The target is a MerR family transcriptional regulator from Thermotogota.

Target sequence: MEDRRKPSKEKASRPIPPDEANMPKFIISVAAKMLQLHPQTLRQYEKRGYVTPFRLGNLRLYSERDIHTINRIKELADEGIPTNGIDRILALERRIEELERLLEAYEIEIVSLKNRIRKEVPPLPVKIEVKSYEFQFYGESSKEEDEDTR

Starting minibinder sequence: QSEFNPENYTPEQIKRVRELLREGAAEEGGDFSSIIRAGERKVASDDPAVTEADKGIARWFIPVLEEVQAEFQDPAFVERYLQ

Co-folded model of the target and the binder:
Amino acid sequence: MEDRRKPSKEKASRPIPPDEANMPKFIISVAAKMLQLHPQTLRQYEKRGYVTPFRLGNLRLYSERDIHTINRIKELADEGIPTNGIDRILALERRIEELERLLEAYEIEIVSLKNRIRKEVPPLPVKIEVKSYEFQFYGESSKEEDEDTR
Amino acid sequence: QSEFNPENYTPEQIKRVRELLREGAAEEGGDFSSIIRAGERKVASDDPAVTEADKGIARWFIPVLEEVQAEFQDPAFVERYLQ
């Protein structure tokens, strides 16, 4: 499985996909059982802004992202980190996620620019059907978001 | 807030959400009437604070809540489910 440059991301099991991670799934009683917390604790975390579950009237629907965030809070608390430290760590982790998304977007843009440059450089005068496979030594210019220089 | 996109729900995800709602209904009762009405109000809202993503989530959940509520009104289903 070679592909993707960030092998640590591929090997470490996939991160939560954005749409699936944010999908509301768990009512508060189920979320509390999964987290081994009292429902009142989940309401307190909502009041503090640690999570923002989707609301339908008095029903709170937690996502897998919410569960993950709360598990992080529990881990940090178990390490003895006080609340203001937990707040700072969570903010830094959100910033890291944002930066990672920006890097991914730039990577896509770089691949697009490389494909444009490759199409402007004449193929080596080796064979004929460079067009139908212009991505072979270029990589698959239209399907392979990798490769290229510049 | 959430970038929920209901068009990306797969049949497997729908089944999982339904199962989780059944678990909640078994513990707390299966009357979702007030919640369904709140969702309907959200879908119909002109309030700019209610995003299209929020409305999409509500539109998606209302029929699932109605289905689970109807299932728990059937004594034969409840008997099978709680065994």
């Amino acid at each position: 499985m070679e592909d993707r440059r960030k092998p640590s991301k591929e090997k470490a099991s996939r991160p939560i996909p954005p749409d699936e991670a944010n999908m509301p799934k768990f009512i508060i009683s189920v979320a509390a059982k999964m987290l081994q917390l009292h429902p009142q604790t989940l309401r307190q975390y909502e009041k503090r802004g640690y999570v923002t579950p989707f609301r339908l009237g008095n029903l709170r629907l937690y996502s897998e992202r919410d569960i993950h965030t709360i598990n992080r809070i529990k881990e940090l608390a178990d390490e003895g980190i006080p609340t203001n430290g937990i707040d700072r760590i969570l903010a830094l982790e959100r910033r890291i996620e944002e930066l990672e998304r920006l890097l991914e977007a730039y990577e896509i843009e770089i691949v697009s620019l490389k494909n444009r440059i490759r199409k402007e450089v004449p193929p080596l005068p080796v064979k004929i059907e460079v067009k139908s496979y212009e991505f072979q030594f270029y990589g698959e210019s239209s399907k392979e978001e990798d490769e290229d220089t510049r | 807030q959430s970038e929920f996109n209901p068009e990306n729900y797969t049949p497997e995800q729908i089944k999982r959400v339904r199962e989780l709602l059944r678990e909640g209904a078994a513990e707390e009762g299966g009357d979702f009437s007030s919640i369904i009405r709140a969702g309907e109000r959200k879908v119909a809202s002109d309030d700019p604070a209610v995003t299209e993503a929020d409305k999409g989530i509500a539109r998606w959940f209302i029929p699932v809540l109605e289905e689970v509520q109807a299932e728990f009104q059937d004594p034969a289903f409840v008997e099978r489910y709680l065994q």

All structures and binding effects described here are predicted by computation rather than measured in the laboratory.

## Leu20→Gln

Leu20→Gln is predicted to make the starting design a stronger binder. In the binder's first helix, Leu20 rests against target Lys25 and Phe26. Glutamine keeps the contact with Phe26, reaches target Val30 and forms a hydrogen bond to the backbone of Lys25. The gain plausibly comes from offering a polar partner to this loop backbone, which a leucine side chain cannot do. Elsewhere, binder Phe4 and Lys42 gain contacts with target Asn22 and Leu56, respectively, while binder Glu23 loosens from Val30 and binder Glu28 loses its hydrogen bond to target Ser29. This variant becomes the template, the best design so far, on which further mutations are made and judged.

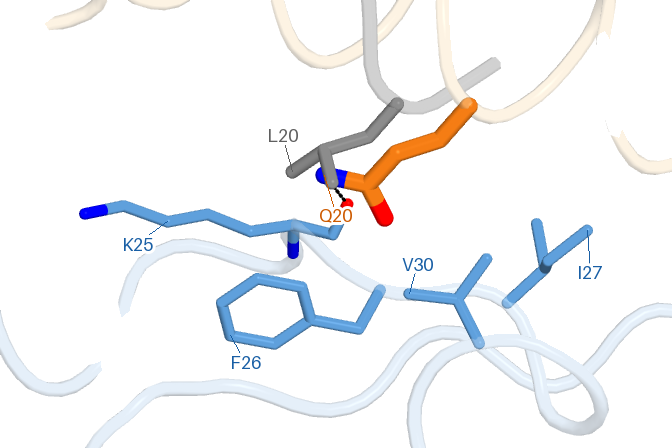
Leu20→Gln, with the old side chain in gray, the new one in orange and target Lys25, Phe26, Ile27 and Val30 in blue. Only one of the repeated predictions is pictured each time, with dashes for its possible hydrogen bonds; the text follows the consensus of the predictions, so the two can differ.

## Asn8→Asp

Carrying Asn8→Asp, the binder is expected to attach about as firmly as the template. Asn8, in the binder's N-terminal loop, grazes target Asp19 and Met23, and aspartate grazes only Met23. The pose shifts, bringing binder Gln20 against target Ile27 at the expense of contacts with target Asn22, Met23 and Lys33. These changes may offset one another, and Asn8 is retained.

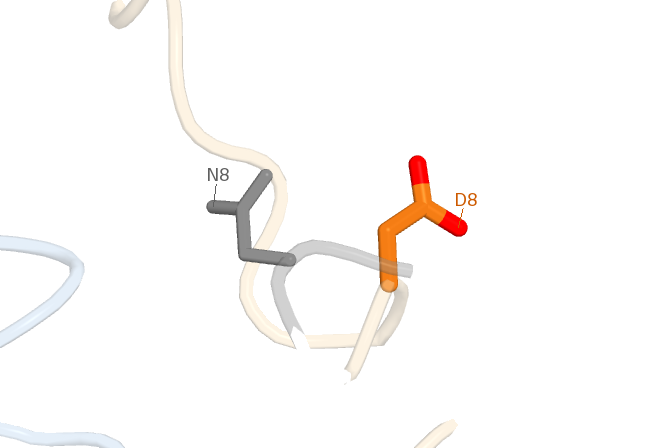
Asn8→Asp, with the old binder superimposed on the new pose and no target residue close enough to draw.

## Glu27→Thr

For predicted binding, Glu27→Thr is essentially neutral. Glu27, in the binder's first helix, forms a salt bridge with target Lys33, whereas the shorter, uncharged threonine finds no lasting partner. The pose also shifts, and binder Phe4 loses its contact with target Asn22. The salt bridge thus appears to contribute little, as is common for ion pairs exposed to water. The template is unchanged.

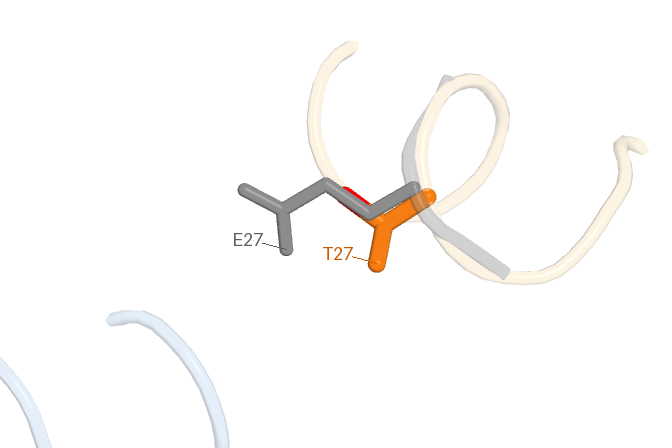
Glu27→Thr, with the old binder overlaid on the new pose and no target residue within drawing range.

## Gly24→Arg

Gly24→Arg yields a much stronger binder in the predictions. Gly24, a helical turn beyond binder Gln20, only brushes target Ile27. Arginine extends to form a hydrogen bond with target Asn58 and to lie against Leu59. Its long aliphatic stem and polar tip probably let the first helix engage a part of the target that glycine cannot reach. Meanwhile, binder Gln20 trades target Phe26 for Ile27, binder Asn8 settles against target Met23, and the salt bridge to target Lys33 disappears. This variant becomes the template.

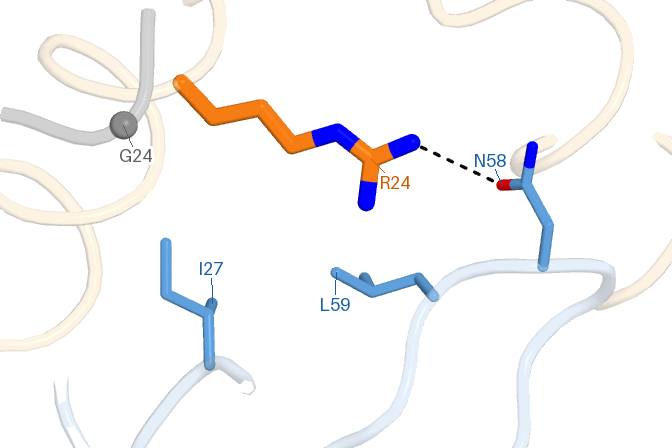
Gly24→Arg, shown with target Ile27, Asn58 and Leu59.

## Ile35→Val/Phe61→Tyr

With Ile35→Val/Phe61→Tyr, the binder is modelled to hold the target with about equal firmness. In the second helix, Val35 meets target Leu56 and Leu59 just as isoleucine does. In the third, Tyr61 preserves the phenylalanine's contacts with target Leu56 and Leu61 and adds a hydrogen bond to the backbone of target Pro24. That bond may only repay the cost of removing water from the hydroxyl, although the effects of the mutations cannot be separated. Neither is carried forward.

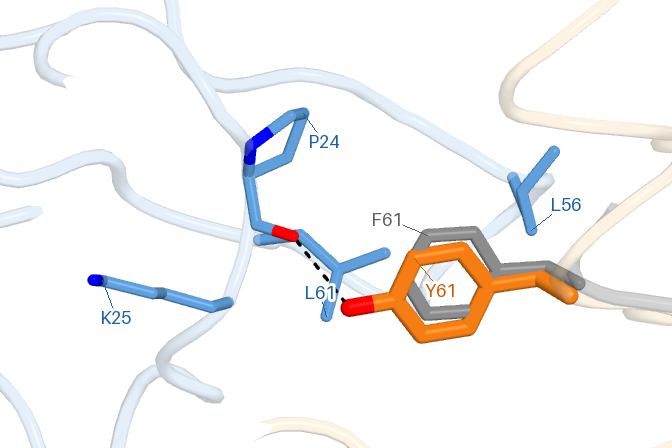
Phe61→Tyr, shown with target Pro24, Lys25, Leu56 and Leu61.

## Ile57→Arg

The computed effect of Ile57→Arg on binding is close to neutral. Both side chains, projecting from the binder's third helix, lie against target Pro24 and Phe54, suggesting that arginine's aliphatic stem can stand in for isoleucine. Nearby, binder Phe61 exchanges target Leu56 for Phe54, while binder Lys42 and Asp54 lose their contacts with that ring. The template keeps Ile57.

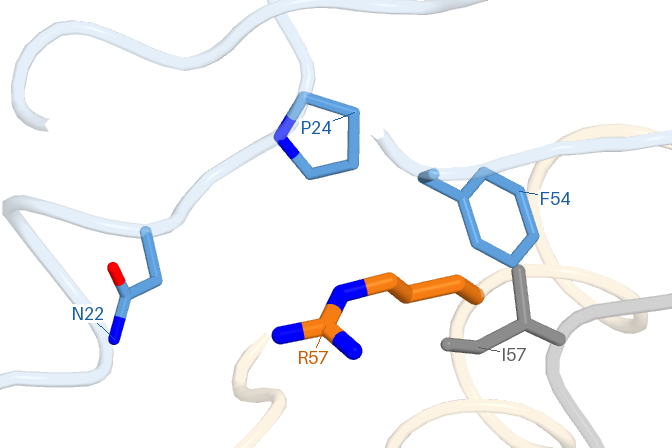
Ile57→Arg, shown with target Asn22, Pro24 and Phe54.

## Gln13→Glu/Trp60→Ile

Gln13→Glu/Trp60→Ile leaves the design a stronger predicted binder. Gln13, in the first helix, skims target Glu20, Met23 and Lys25. Glutamate sits more closely against Met23, but also brings its negative charge near that of Glu20. At position 60, in the third helix, neither tryptophan nor isoleucine makes sustained contact with the target. Binder Asn8, Arg24 and Phe61 lose their packing against target Met23, Leu59 and Leu56, respectively. The contacts do not readily explain the improvement, and neither mutation can be credited alone. Both enter the template.

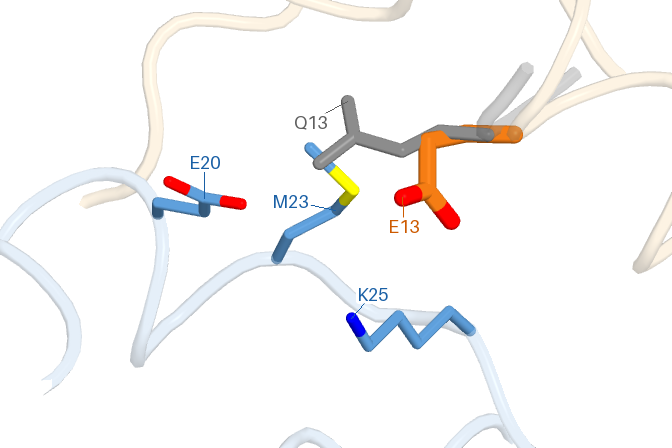
Gln13→Glu, shown with target Glu20, Met23 and Lys25.

## Glu3→Gln

Bearing Glu3→Gln, the binder is expected to attach about as firmly as before. Glu3, in the N-terminal loop, makes only glancing contact with target Asp19 and Asn22, and glutamine does so with Asp19 alone. The position seems too peripheral for the removal of its charge to matter, and the mutation is not retained.

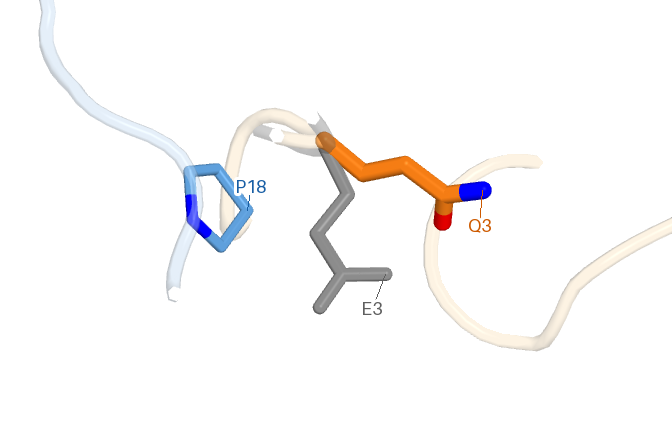
Glu3→Gln, shown with target Pro18.

## Gly39→Phe

For binding to the target, Gly39→Phe is predicted to be strongly detrimental. Gly39 lies in the second helix, between binder Ile35 and Lys42, and lightly touches target Leu56. With phenylalanine here, the binder cannot be placed reliably on the target, so no new contacts can be described. A likely reason is that the helix approaches the target strand too closely to admit an aromatic ring. The template keeps Gly39.

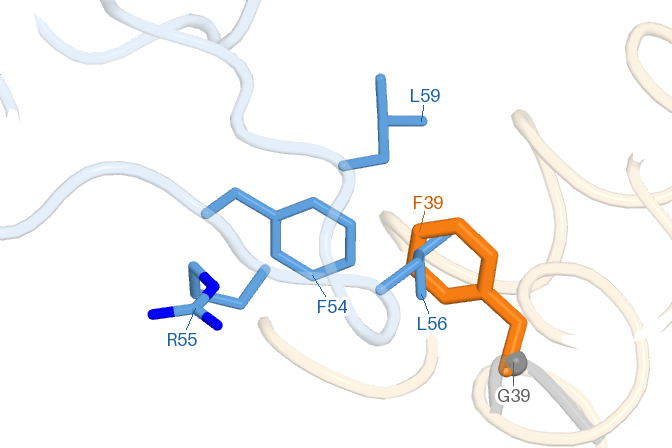
Gly39→Phe, with the variant superimposed on the template's pose beside target Phe54, Arg55, Leu56 and Leu59.

## Glu23→Ala

Glu23→Ala gives a binder computed to be about as good as the template. Glu23, in the first helix, only grazes target Val30, and alanine makes no persistent contact. The glutamate apparently has little interaction to lose, and the template stays as it is.

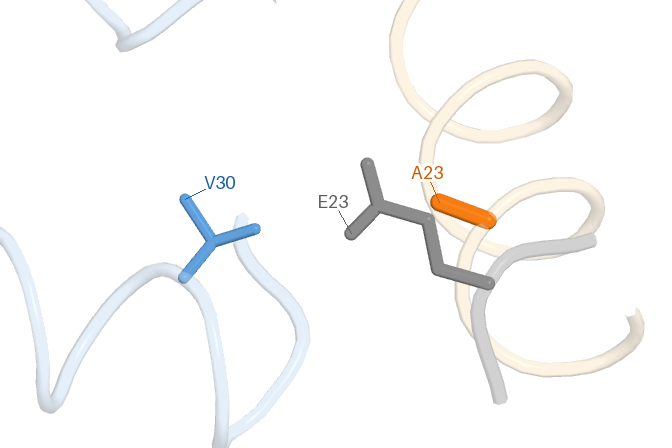
Glu23→Ala, shown with target Val30.

## Gln20→Lys

Carrying Gln20→Lys, the binder is predicted to attach far less firmly. In the current template, Gln20 forms hydrogen bonds to the backbone of target Lys25 and Ile27 while resting against Ile27 and Val30. Lysine preserves the packing but loses the hydrogen bonds, and a new contact between binder Tyr9 and target Pro24 does not compensate. Together with the earlier comparison to leucine, this suggests that the site favors an amide, which can both donate and accept hydrogen bonds. A positive charge near target Lys25 may add to the penalty. Gln20 is retained.

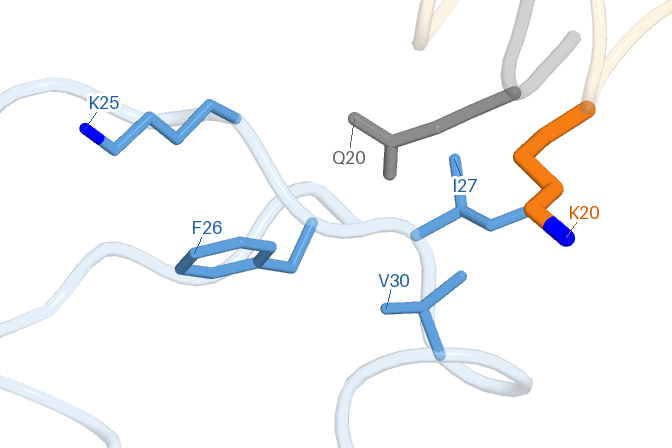
Gln20→Lys, shown with target Lys25, Phe26, Ile27 and Val30.

## Gln1→Lys/Glu3→Asp

In terms of modelled binding, Gln1→Lys/Glu3→Asp is about neutral. Neither glutamine nor lysine at the binder's N-terminus engages the target steadily, and Asp3 brushes target Asp19 and Asn22 much as Glu3 does. The altered charge and length seem to fall outside the working interface, and neither mutation is kept.

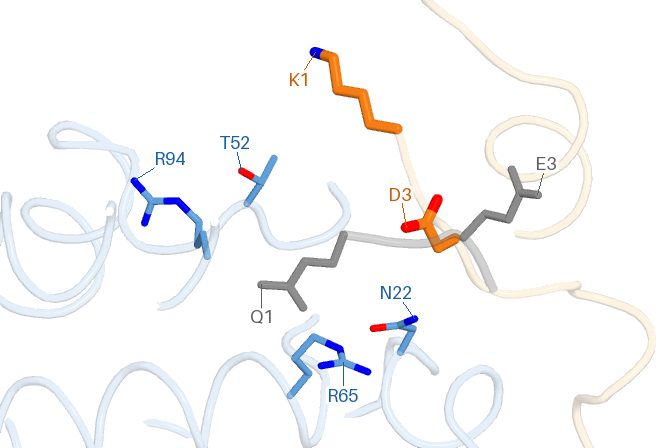
Gln1→Lys/Glu3→Asp, shown with target Asn22, Thr52, Arg65 and Arg94.

## Glu3→Asp

Glu3→Asp alone leaves a binder of much the same predicted strength. The shorter side chain keeps a faint contact with target Asp19 and loses that with Asn22. This agrees with the other substitutions at this loop position, and the template retains Glu3.

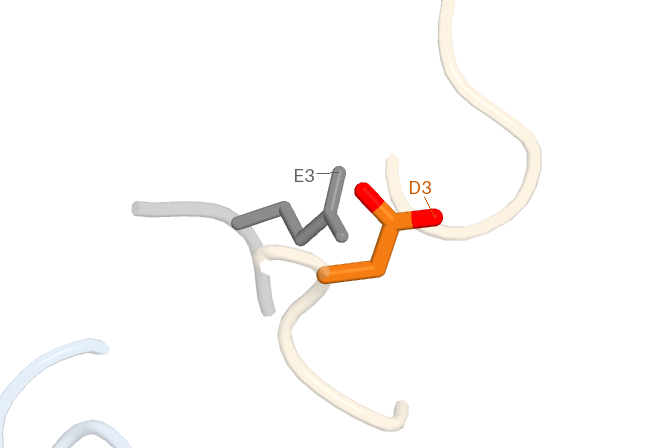
Glu3→Asp, with no target residue near enough to be drawn.

## Gln1→Gly

With Gln1→Gly, the binder is expected to hold on about equally firmly. The terminal residue has no stable contact with the target either before or after the mutation, so its side chain appears dispensable. The template is unchanged.

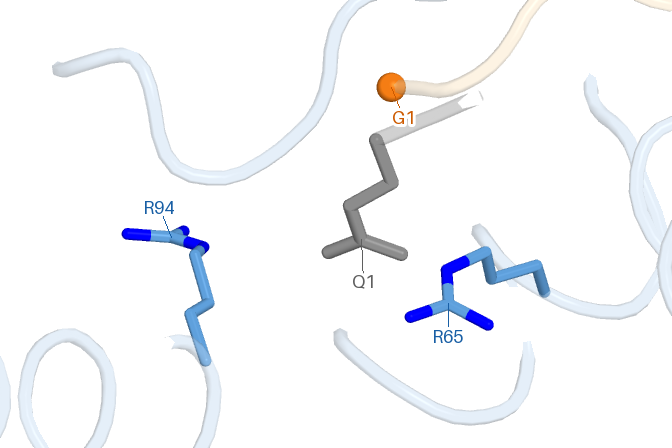
Gln1→Gly, shown with target Arg65 and Arg94.

## Ile35→Tyr/Lys42→Trp

For computed binding, Ile35→Tyr/Lys42→Trp is highly detrimental. In the template's second helix, Ile35 sits against target Leu56 and Leu59, while Lys42 lies along target Phe54 and Leu56 and forms a hydrogen bond to the backbone of Arg55. No dependable bound arrangement emerges for the variant. The aromatic rings may crowd this face of the helix, and tryptophan may be unable to reproduce lysine's hydrogen bond, but the loss cannot be assigned to either mutation. Both are set aside.

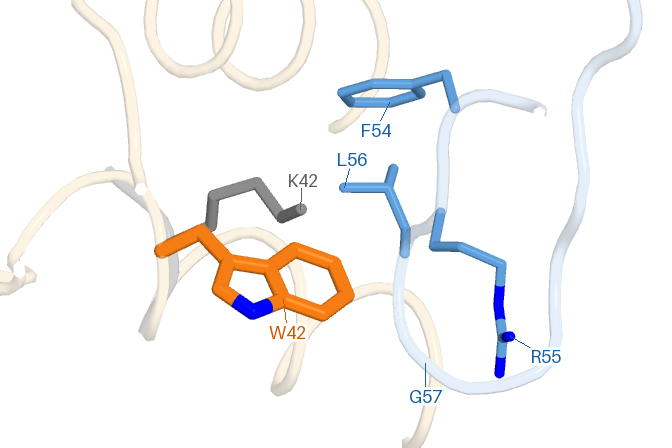
Lys42→Trp, with the variant overlaid on the template's pose beside target Phe54, Arg55, Leu56 and Gly57.

## Phe4→Trp/Gln20→Val

Phe4→Trp/Gln20→Val is predicted to produce a much weaker binder. Phe4, in the N-terminal loop, spans target Asp19, Asn22, Met23 and Pro24, whereas tryptophan retains only Met23 and Pro24. In the first helix, Val20 still touches target Ile27 but lacks glutamine's backbone hydrogen bonds and its contact with Val30. Binder Val17 and Leu21 also lose their contacts with target Lys25 and Leu59, respectively. Loss of the amide would fit the other results at position 20, although a contribution from Trp4 cannot be excluded. Neither mutation is adopted.

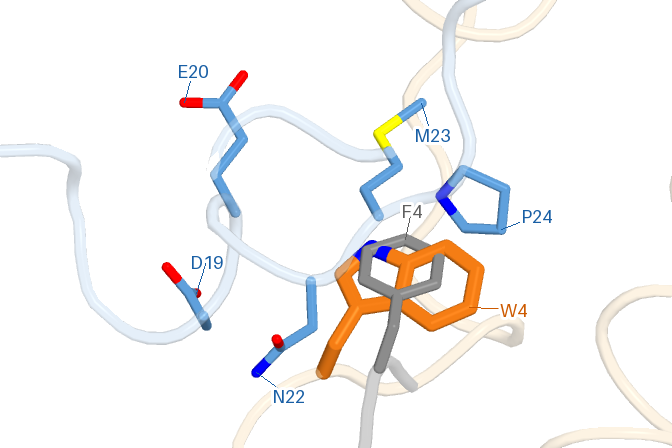
Phe4→Trp, shown with target Asp19, Glu20, Asn22, Met23 and Pro24.

## The resulting design and the target's preferences

The best design overall carries Gln13→Glu/Leu20→Gln/Gly24→Arg/Trp60→Ile. It is predicted to bind far better than the starting design, and its interface is modelled with confidence.

Final sequence: QSEFNPENYTPEEIKRVREQLRERAAEEGGDFSSIIRAGERKVASDDPAVTEADKGIARIFIPVLEEVQAEFQDPAFVERYLQ

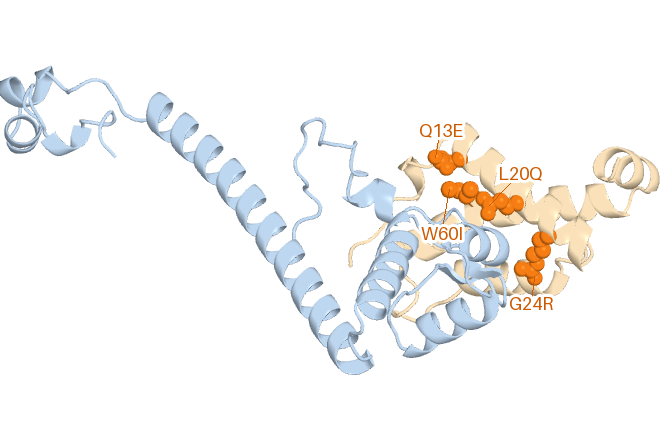
The final complex, with the target in pale blue, the binder in pale orange and the side chains that differ from the start as orange spheres.

The predictions favor a binder that combines hydrogen bonds to the target's loops with packing against its nonpolar side chains. The clearest preferences lie in the binder's first helix. Position 20 favors glutamine, whose amide pairs with the backbone of target Lys25 and Ile27, over leucine, lysine and probably valine. Position 24 favors arginine, long enough to reach target Asn58, over glycine. Binder Glu13 and Ile60 are supported only as a pair.

Along the second helix, the predictions favor a compact aliphatic residue at position 35 against target Leu56 and Leu59, glycine at 39, and lysine at 42 reaching the backbone of target Arg55. Binder Phe4 and Tyr9 cover the target loop around Met23 and Pro24. In the third helix, position 57 accepts isoleucine or arginine against target Pro24 and Phe54, and position 61 appears to accept phenylalanine or tyrosine against target Leu61.

The substitutions tried at binder positions 1, 3, 8, 23 and 27 make little predicted difference. The changes to avoid, on these predictions, are removal of the amide at position 20 and the introduction of bulky aromatic residues on the target-facing side of the second helix.